# Fitting a minibinder to DsrE

The starting design is a 63-residue minibinder that lays a strand and a helix against the sulfur reduction protein DsrE from Pseudomonadota. All structures and changes in binding described here are predictions, not measurements.

Target sequence: MSKALIILHAGPDEENPRADTAVRLAGAMLADNKDVRLFLAGQGVLILKDWDKTRDNVRNLLSELLELGLEVQCCGSSLKAQAIETLPAGVNRSSMKGLSSWISMADEVVCF

Starting binder: DRIVVEIELSPENRRIIVIGGDEGTVEMFERLARSPAYSEEQRARIRQLVEELKAWIAARAAQ

This is the structural model for those sequences.
Amino acid sequence: MSKALIILHAGPDEENPRADTAVRLAGAMLADNKDVRLFLAGQGVLILKDWDKTRDNVRNLLSELLELGLEVQCCGSSLKAQAIETLPAGVNRSSMKGLSSWISMADEVVCF
Amino acid sequence: DRIVVEIELSPENRRIIVIGGDEGTVEMFERLARSPAYSEEQRARIRQLVEELKAWIAARAAQ
């Protein structure tokens, strides 16, 4: 079975919606019963900031995917850089070591 | 504007595709290119991806 990893490095951006595309791709793969994981790095962790206060399509979709079992990790140094101290349920703190491991396990990696 | 950079990391990892990128993306892959989890051949291919990203960023900055 093909294993996919989606890395979201781009922050939320109204003009260039890479975060929306990354989460939608993860959803499509999960709906097809594909083995897919999502890693949030760099400015991509901003999707988690003010999680309880933000109601947009991207965050709503990610919340649904987490409930459906999408494995999501985020880089701890990126969280610290963005002053994000709390995580939604289902999102786990990780590291560059964790990212390196997930890349090694994946057949294909797509970075946004 | 976007760039698509694609490399094959190994026969088992058929490709890494980058859609768009900036200096932060470059730094992330530079750190991965130093990871002991990869063989030297894999690290060299990640460095190739890094050079392609840098070239694209430099070309954009010159416009």

The binder's second strand pairs with a target strand, R15 and I17 forming backbone hydrogen bonds with target V109 and C111. Its first helix sets M28 and L32 on a largely hydrophobic target patch that includes I7, M96, L99 and I103. In the following loop, binder S35 and Y38 hydrogen-bond to target S100. Each round mutates the parent sequence, meaning the best binder so far.

## Round 1: M to I at position 28, R to W at position 31

Following these mutations, how does the binder compare with the parent sequence?

It is predicted to bind worse, so the parent stays. In the parent's helix, M28 reaches target I7, H9, M96 and L99, while R31 rests on target M96. The variant cannot be placed reliably. Branched isoleucine may lack methionine's flexible reach, though the bulky tryptophan could also be responsible.

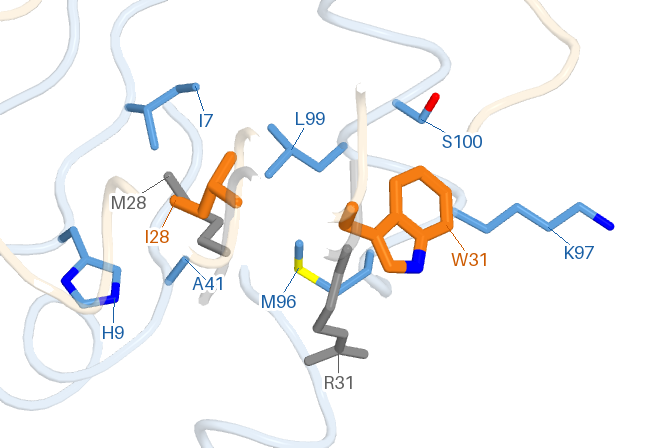
M to I at position 28 and R to W at position 31 near target I7, H9 and M96, with old side chains gray, new ones orange and target residues blue. Throughout, dashed lines are the polar contacts of just the one model drawn; the text follows the consensus of the predictions, so the two can differ.

## Round 2: V to E at position 18, L to H at position 32

What is the expected effect on binding?

Binding is expected to diminish greatly, and neither mutation is kept. Strand residue V18 only grazes target C111, but helix residue L32 lies against target M96, L99, S100 and I103. No dependable pose emerges, plausibly because polar groups are costly to bury here.

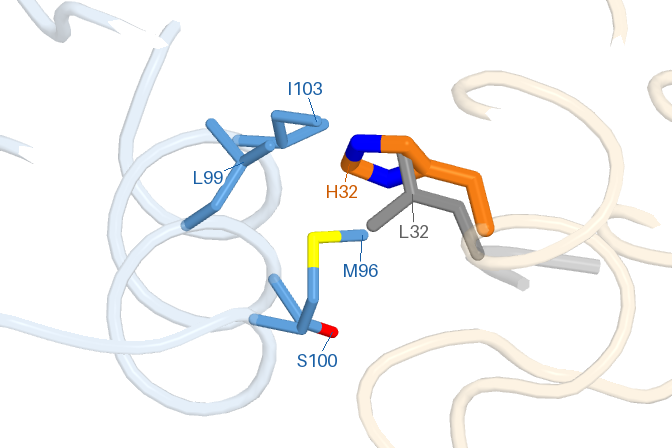
L to H at position 32, overlaid on the parent's pose beside target M96, L99 and I103.

## Round 3: R to Y at position 14, M to V at position 28

Does this pair raise, lower or preserve binding?

It lowers predicted binding and is dropped. The variant's placement is uncertain. The parent's loop residue R14 bonds to target D107 through its backbone, which tyrosine could also do, so suspicion falls on shortening M28, although neither mutation is tested alone.

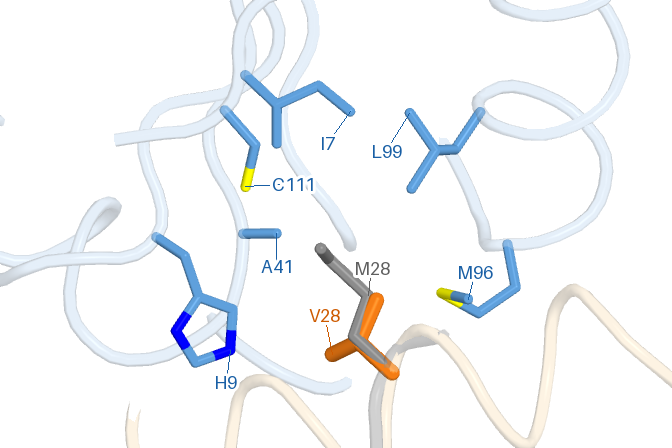
M to V at position 28, overlaid on the parent's pose beside target I7, H9, M96 and L99.

## Round 4: R to E at position 31, Y to F at position 38

How does this binder compare with its parent?

It is predicted to bind far better and becomes the parent sequence. Loop residue 38 gives up its hydrogen bonds to target S100 but now packs against target I103 and S104 as well, suggesting that a ring without a hydroxyl settles better here. E31 rests on target M96 as arginine does. Binder A37 gains contact with target S100, while R15 stops packing against target E108. The two mutations share the credit.

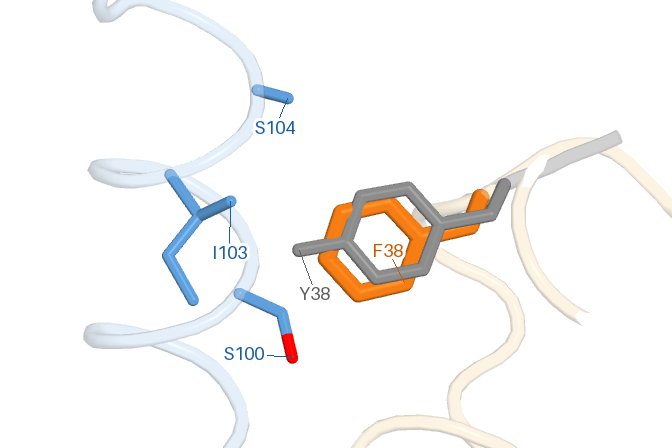
Y to F at position 38, with target S100, I103 and S104.

## Round 5: I to P at position 19, F to L at position 38

What should these mutations do to binding?

They are expected to diminish it sharply, so the parent stands. Just past the binder's strand, I19 contacts target V110 and F112, and its backbone bonds to target R18 and C111. Proline lacks an amide hydrogen and may disrupt that pairing, while leucine offers less surface than F38. Without a trustworthy pose, both explanations are tentative.

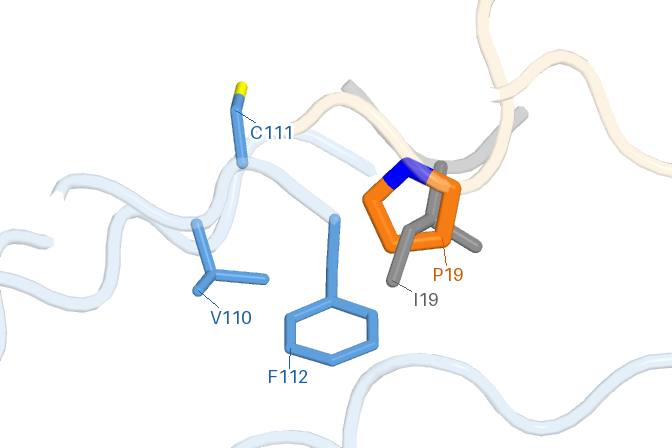
I to P at position 19, with target V110, C111 and F112.

## Round 6: I to N at position 19, L to G at position 32

Is binding raised, lowered or preserved?

Predicted binding is greatly lowered, and the pair is discarded. No reliable complex emerges. Asparagine puts a polar group where I19 meets target V110 and F112, and glycine removes the side chain covering target L99 and I103, perhaps loosening the binder's helix too.

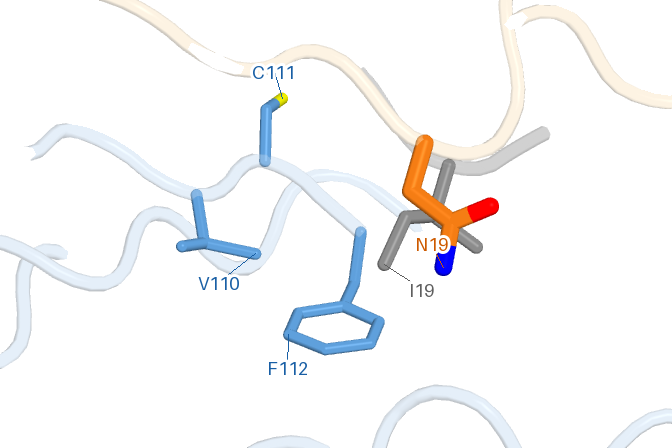
I to N at position 19, with target V110, C111 and F112.

## Round 7: G to Y at position 24, T to N at position 25

With these helix mutations, how does the binder compare?

It binds far worse in the prediction, leaving the parent in place. N25 gains a hydrogen bond and packing with target H9, which threonine only brushes. However, the backbone bonds from G24 to target H9 and from I19 to target R18 disappear. Tyrosine may be too large for the close approach glycine allows.

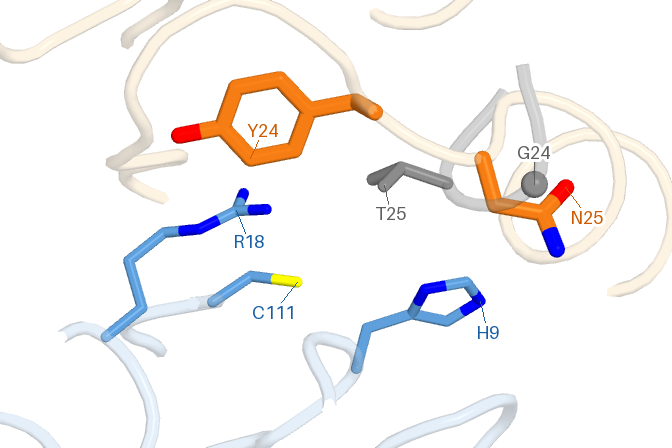
G to Y at position 24 and T to N at position 25, with target H9, R18 and C111.

## Round 8: S to D at position 35, A to I at position 37

What effect is expected from these loop mutations?

They are expected to enhance binding, and both carry forward. D35 keeps the hydrogen bond to target S100 and adds packing there. I37 extends beyond alanine's contact with target S100 to reach S101 and S104. Fuller coverage of this target helix seems to outweigh the loss of binder R15's salt bridge to target E108.

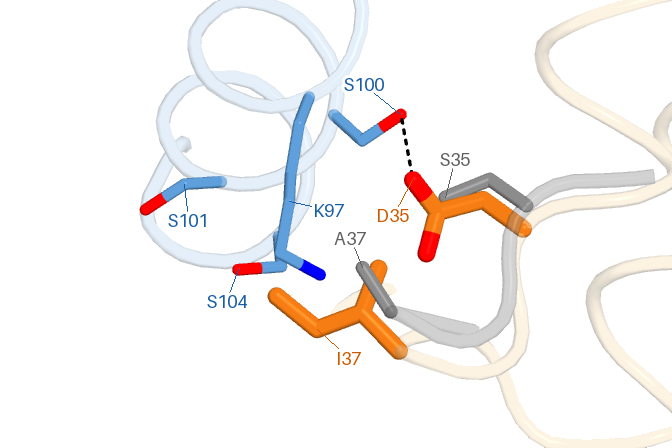
S to D at position 35 and A to I at position 37, with target S100, S101 and S104.

## Round 9: I to F at position 16, L to D at position 32

Do these mutations raise, lower or preserve binding?

They lower predicted binding steeply and are set aside. The pose is unresolved, but aspartate would bring a charge to the hydrophobic patch under L32. Phenylalanine might also crowd the strand where I16 meets target V109.

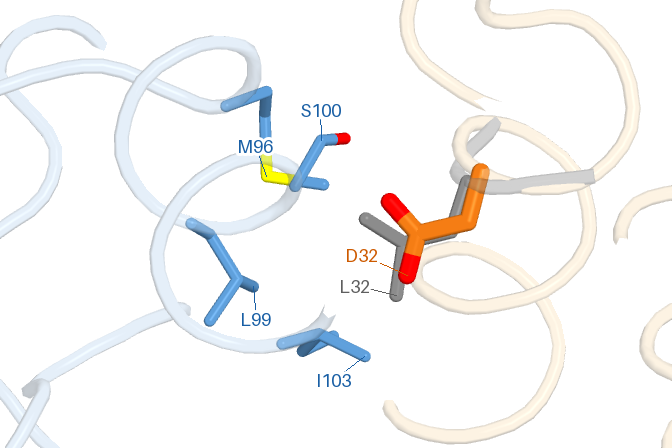
L to D at position 32, overlaid on the parent's pose beside target M96, L99 and I103.

## Round 10: D to S at position 35, F to W at position 38

How does this variant fare against the parent sequence?

It is predicted to bind worse and is not kept. S35 only skims target S100, losing aspartate's hydrogen bond. W38 retains phenylalanine's partners, yet binder M28 loses target M96 and I37 loses target S101, perhaps because the larger ring shifts the fit. Regained contacts with target E108 and V110 apparently do not compensate.

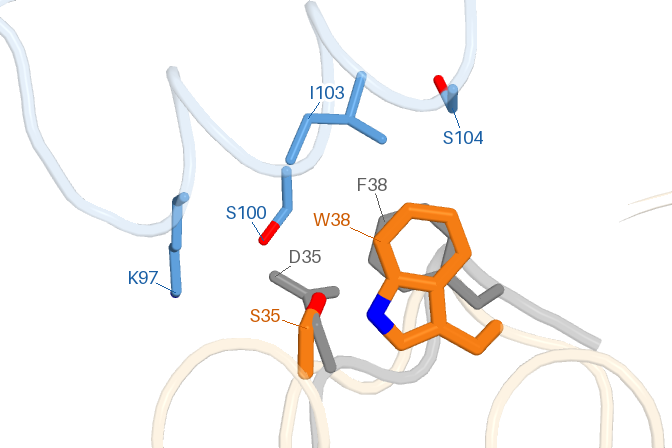
D to S at position 35 and F to W at position 38, with target S100, I103 and S104.

## Round 11: D to L at position 35, I to N at position 37

What is this pair likely to do to binding?

It is expected to diminish binding greatly, so the parent remains. L35 leaves target S100 for M96. N37 hydrogen-bonds to target S100 but lacks isoleucine's broad packing, and F38 loses target S104. Although binder I19 picks up target V110, the loop appears to fit less snugly.

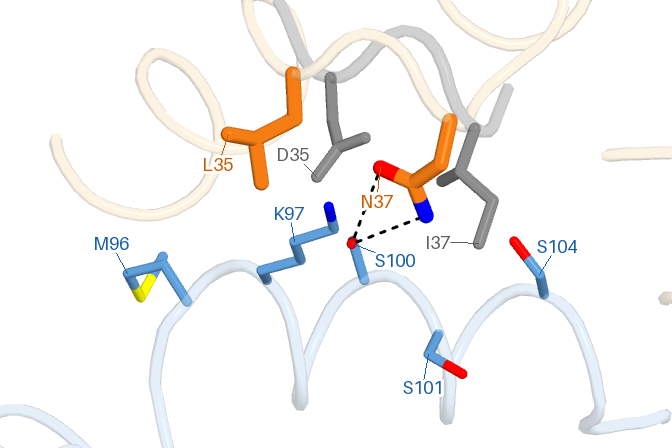
D to L at position 35 and I to N at position 37, with target M96, S100 and S104.

## Round 12: S to R at position 10, R to E at position 15

Does binding rise, fall or hold?

Predicted binding falls, and the parent is retained. Unlike serine, loop residue R10 reaches the target, bonding to the backbone of S104 and M105, and binder R14 gains a salt bridge to target D107. E15 keeps the backbone bond to target V109. These contacts do not explain the decline, though E15 may be repelled by target E108.

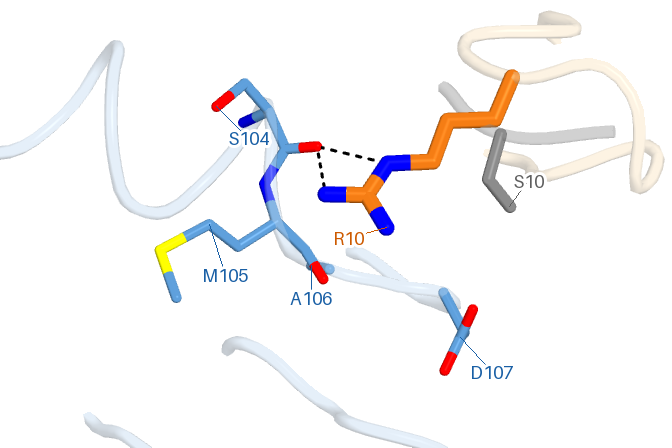
S to R at position 10, with target S104, M105 and D107.

## Round 13: D to N at position 1, V to I at position 4

After these mutations, how does the binder compare?

It is predicted to bind better and becomes the parent sequence. Whereas D1 only brushes target N16, N1 hydrogen-bonds to target T21. Binder R15 regains its salt bridge to target E108, I19 packs against target V110, and G20's backbone bonds to target R18. Position 4, in the first strand, has no lasting target contact either way, so any contribution is probably indirect.

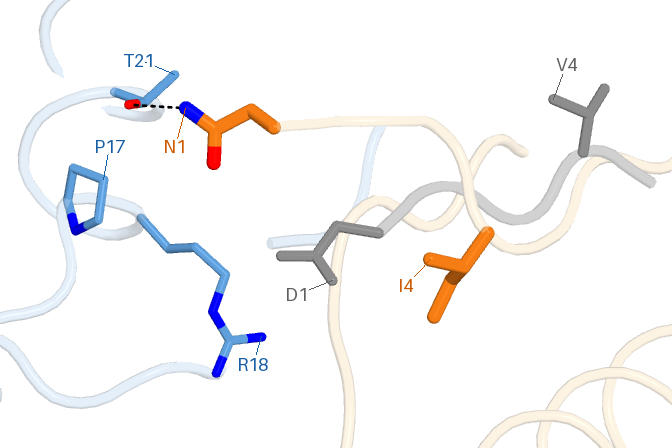
D to N at position 1 and V to I at position 4, with target P17, R18 and T21 and the old binder overlaid on the new pose.

## Round 14: R to L at position 2, E to N at position 8

What change in binding is expected?

Binding is expected to diminish, so both are dropped. Neither original residue steadily touches the target; afterward, L2 grazes target N16 and strand residue N8 stays clear. Binder V18 gains packing with target C111, and the bond to target R18 moves from G20 to I19. The contacts offer no clear explanation.

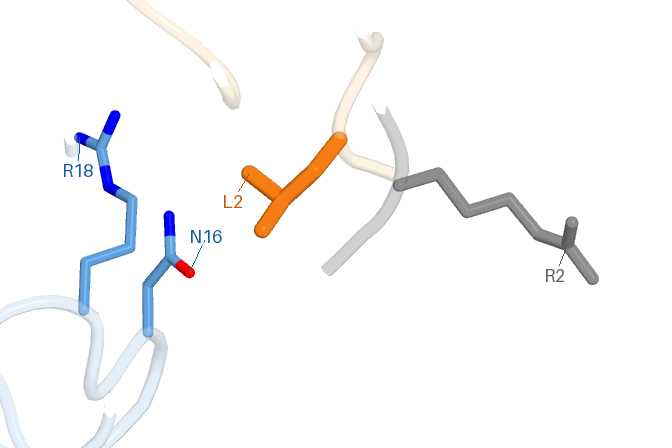
R to L at position 2, with target N16 and R18 and the old binder overlaid on the new pose.

## Round 15: L to H at position 32, F to V at position 38

Will this pair raise, lower or preserve binding?

It lowers predicted binding severely, and the parent stays. H32 hydrogen-bonds to target S100 but loses leucine's contacts with target M96 and L99. V38 scarcely reaches the surface phenylalanine covers, and binder I37 loses target S100. A new polar bond seems a poor exchange for so much packing.

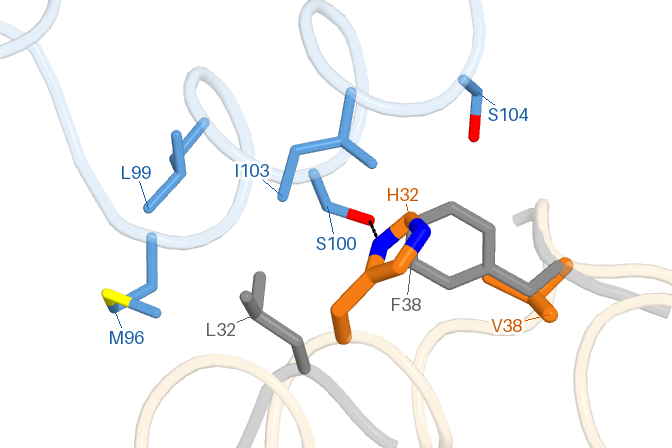
L to H at position 32 and F to V at position 38, with target M96, L99, S100 and I103.

## Round 16: L to Y at position 9, I to V at position 16

How does the resulting binder compare with its parent?

It is predicted to bind worse and is discarded. Loop residue L9 only grazes target I103, whereas Y9 packs there and bonds to the backbone of target I103 and A106. V16 still meets target V109. Binder R14 trades its bond to target A106 for a salt bridge to D107. Tyrosine may displace R14, or valine may pack more loosely; the contacts leave this open.

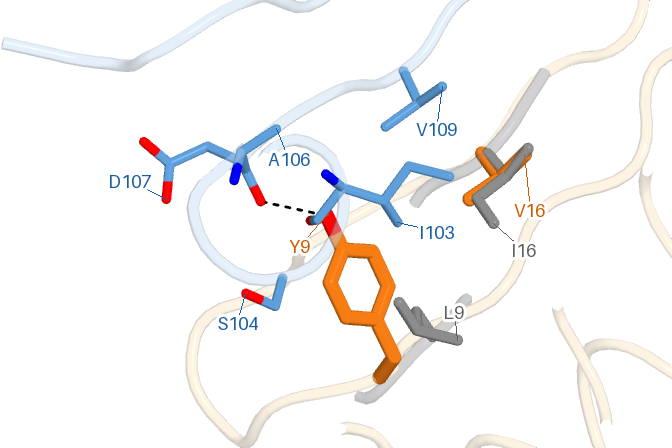
L to Y at position 9 and I to V at position 16, with target I103, A106 and V109.

## Round 17: G to A at position 21, I to V at position 57

What effect should these mutations have?

They are expected to have essentially none, and the parent is kept. Loop position 21 lightly touches target R18 with either residue, and position 57, in the second helix, makes no steady target contact.

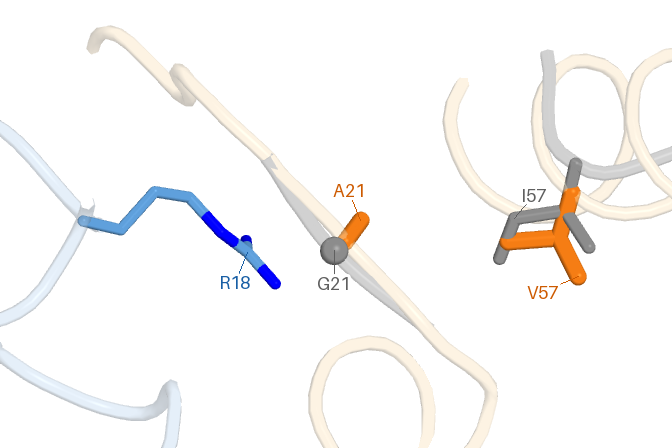
G to A at position 21 and I to V at position 57, with target R18.

## What DsrE asks of a binder

The best design comes from round 13 and carries N1, I4, E31, D35, I37 and F38. It is predicted to bind far better than the start, with a confidently modelled interface.

Final binder: NRIIVEIELSPENRRIIVIGGDEGTVEMFEELARDPIFSEEQRARIRQLVEELKAWIAARAAQ

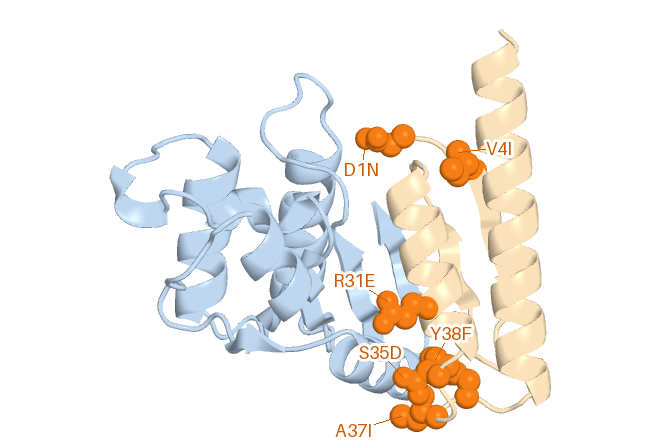
The final complex, with the target pale blue, the binder pale orange and side chains that differ from the start as orange spheres.

The predictions favor a binder strand whose backbone pairs with target V109 and C111, with hydrophobic isoleucines at positions 16 and 19 and arginine at 15 opposite target E108. On the binder's helix, they favor glycine at 24, flexible methionine at 28 and leucine at 32 over target M96, L99 and I103. In the following loop, they favor aspartate at 35 bonding to target S100, with isoleucine at 37 and phenylalanine at 38 covering the same target helix.

They disfavor polar residues or glycine at binder position 32, proline or asparagine at 19, short branched residues at 28, bulk at 24, and smaller or larger replacements for F38. Because the mutations come in pairs, each preference is an inference, but added hydrogen bonds repeatedly fail to improve predicted binding when existing packing is lost.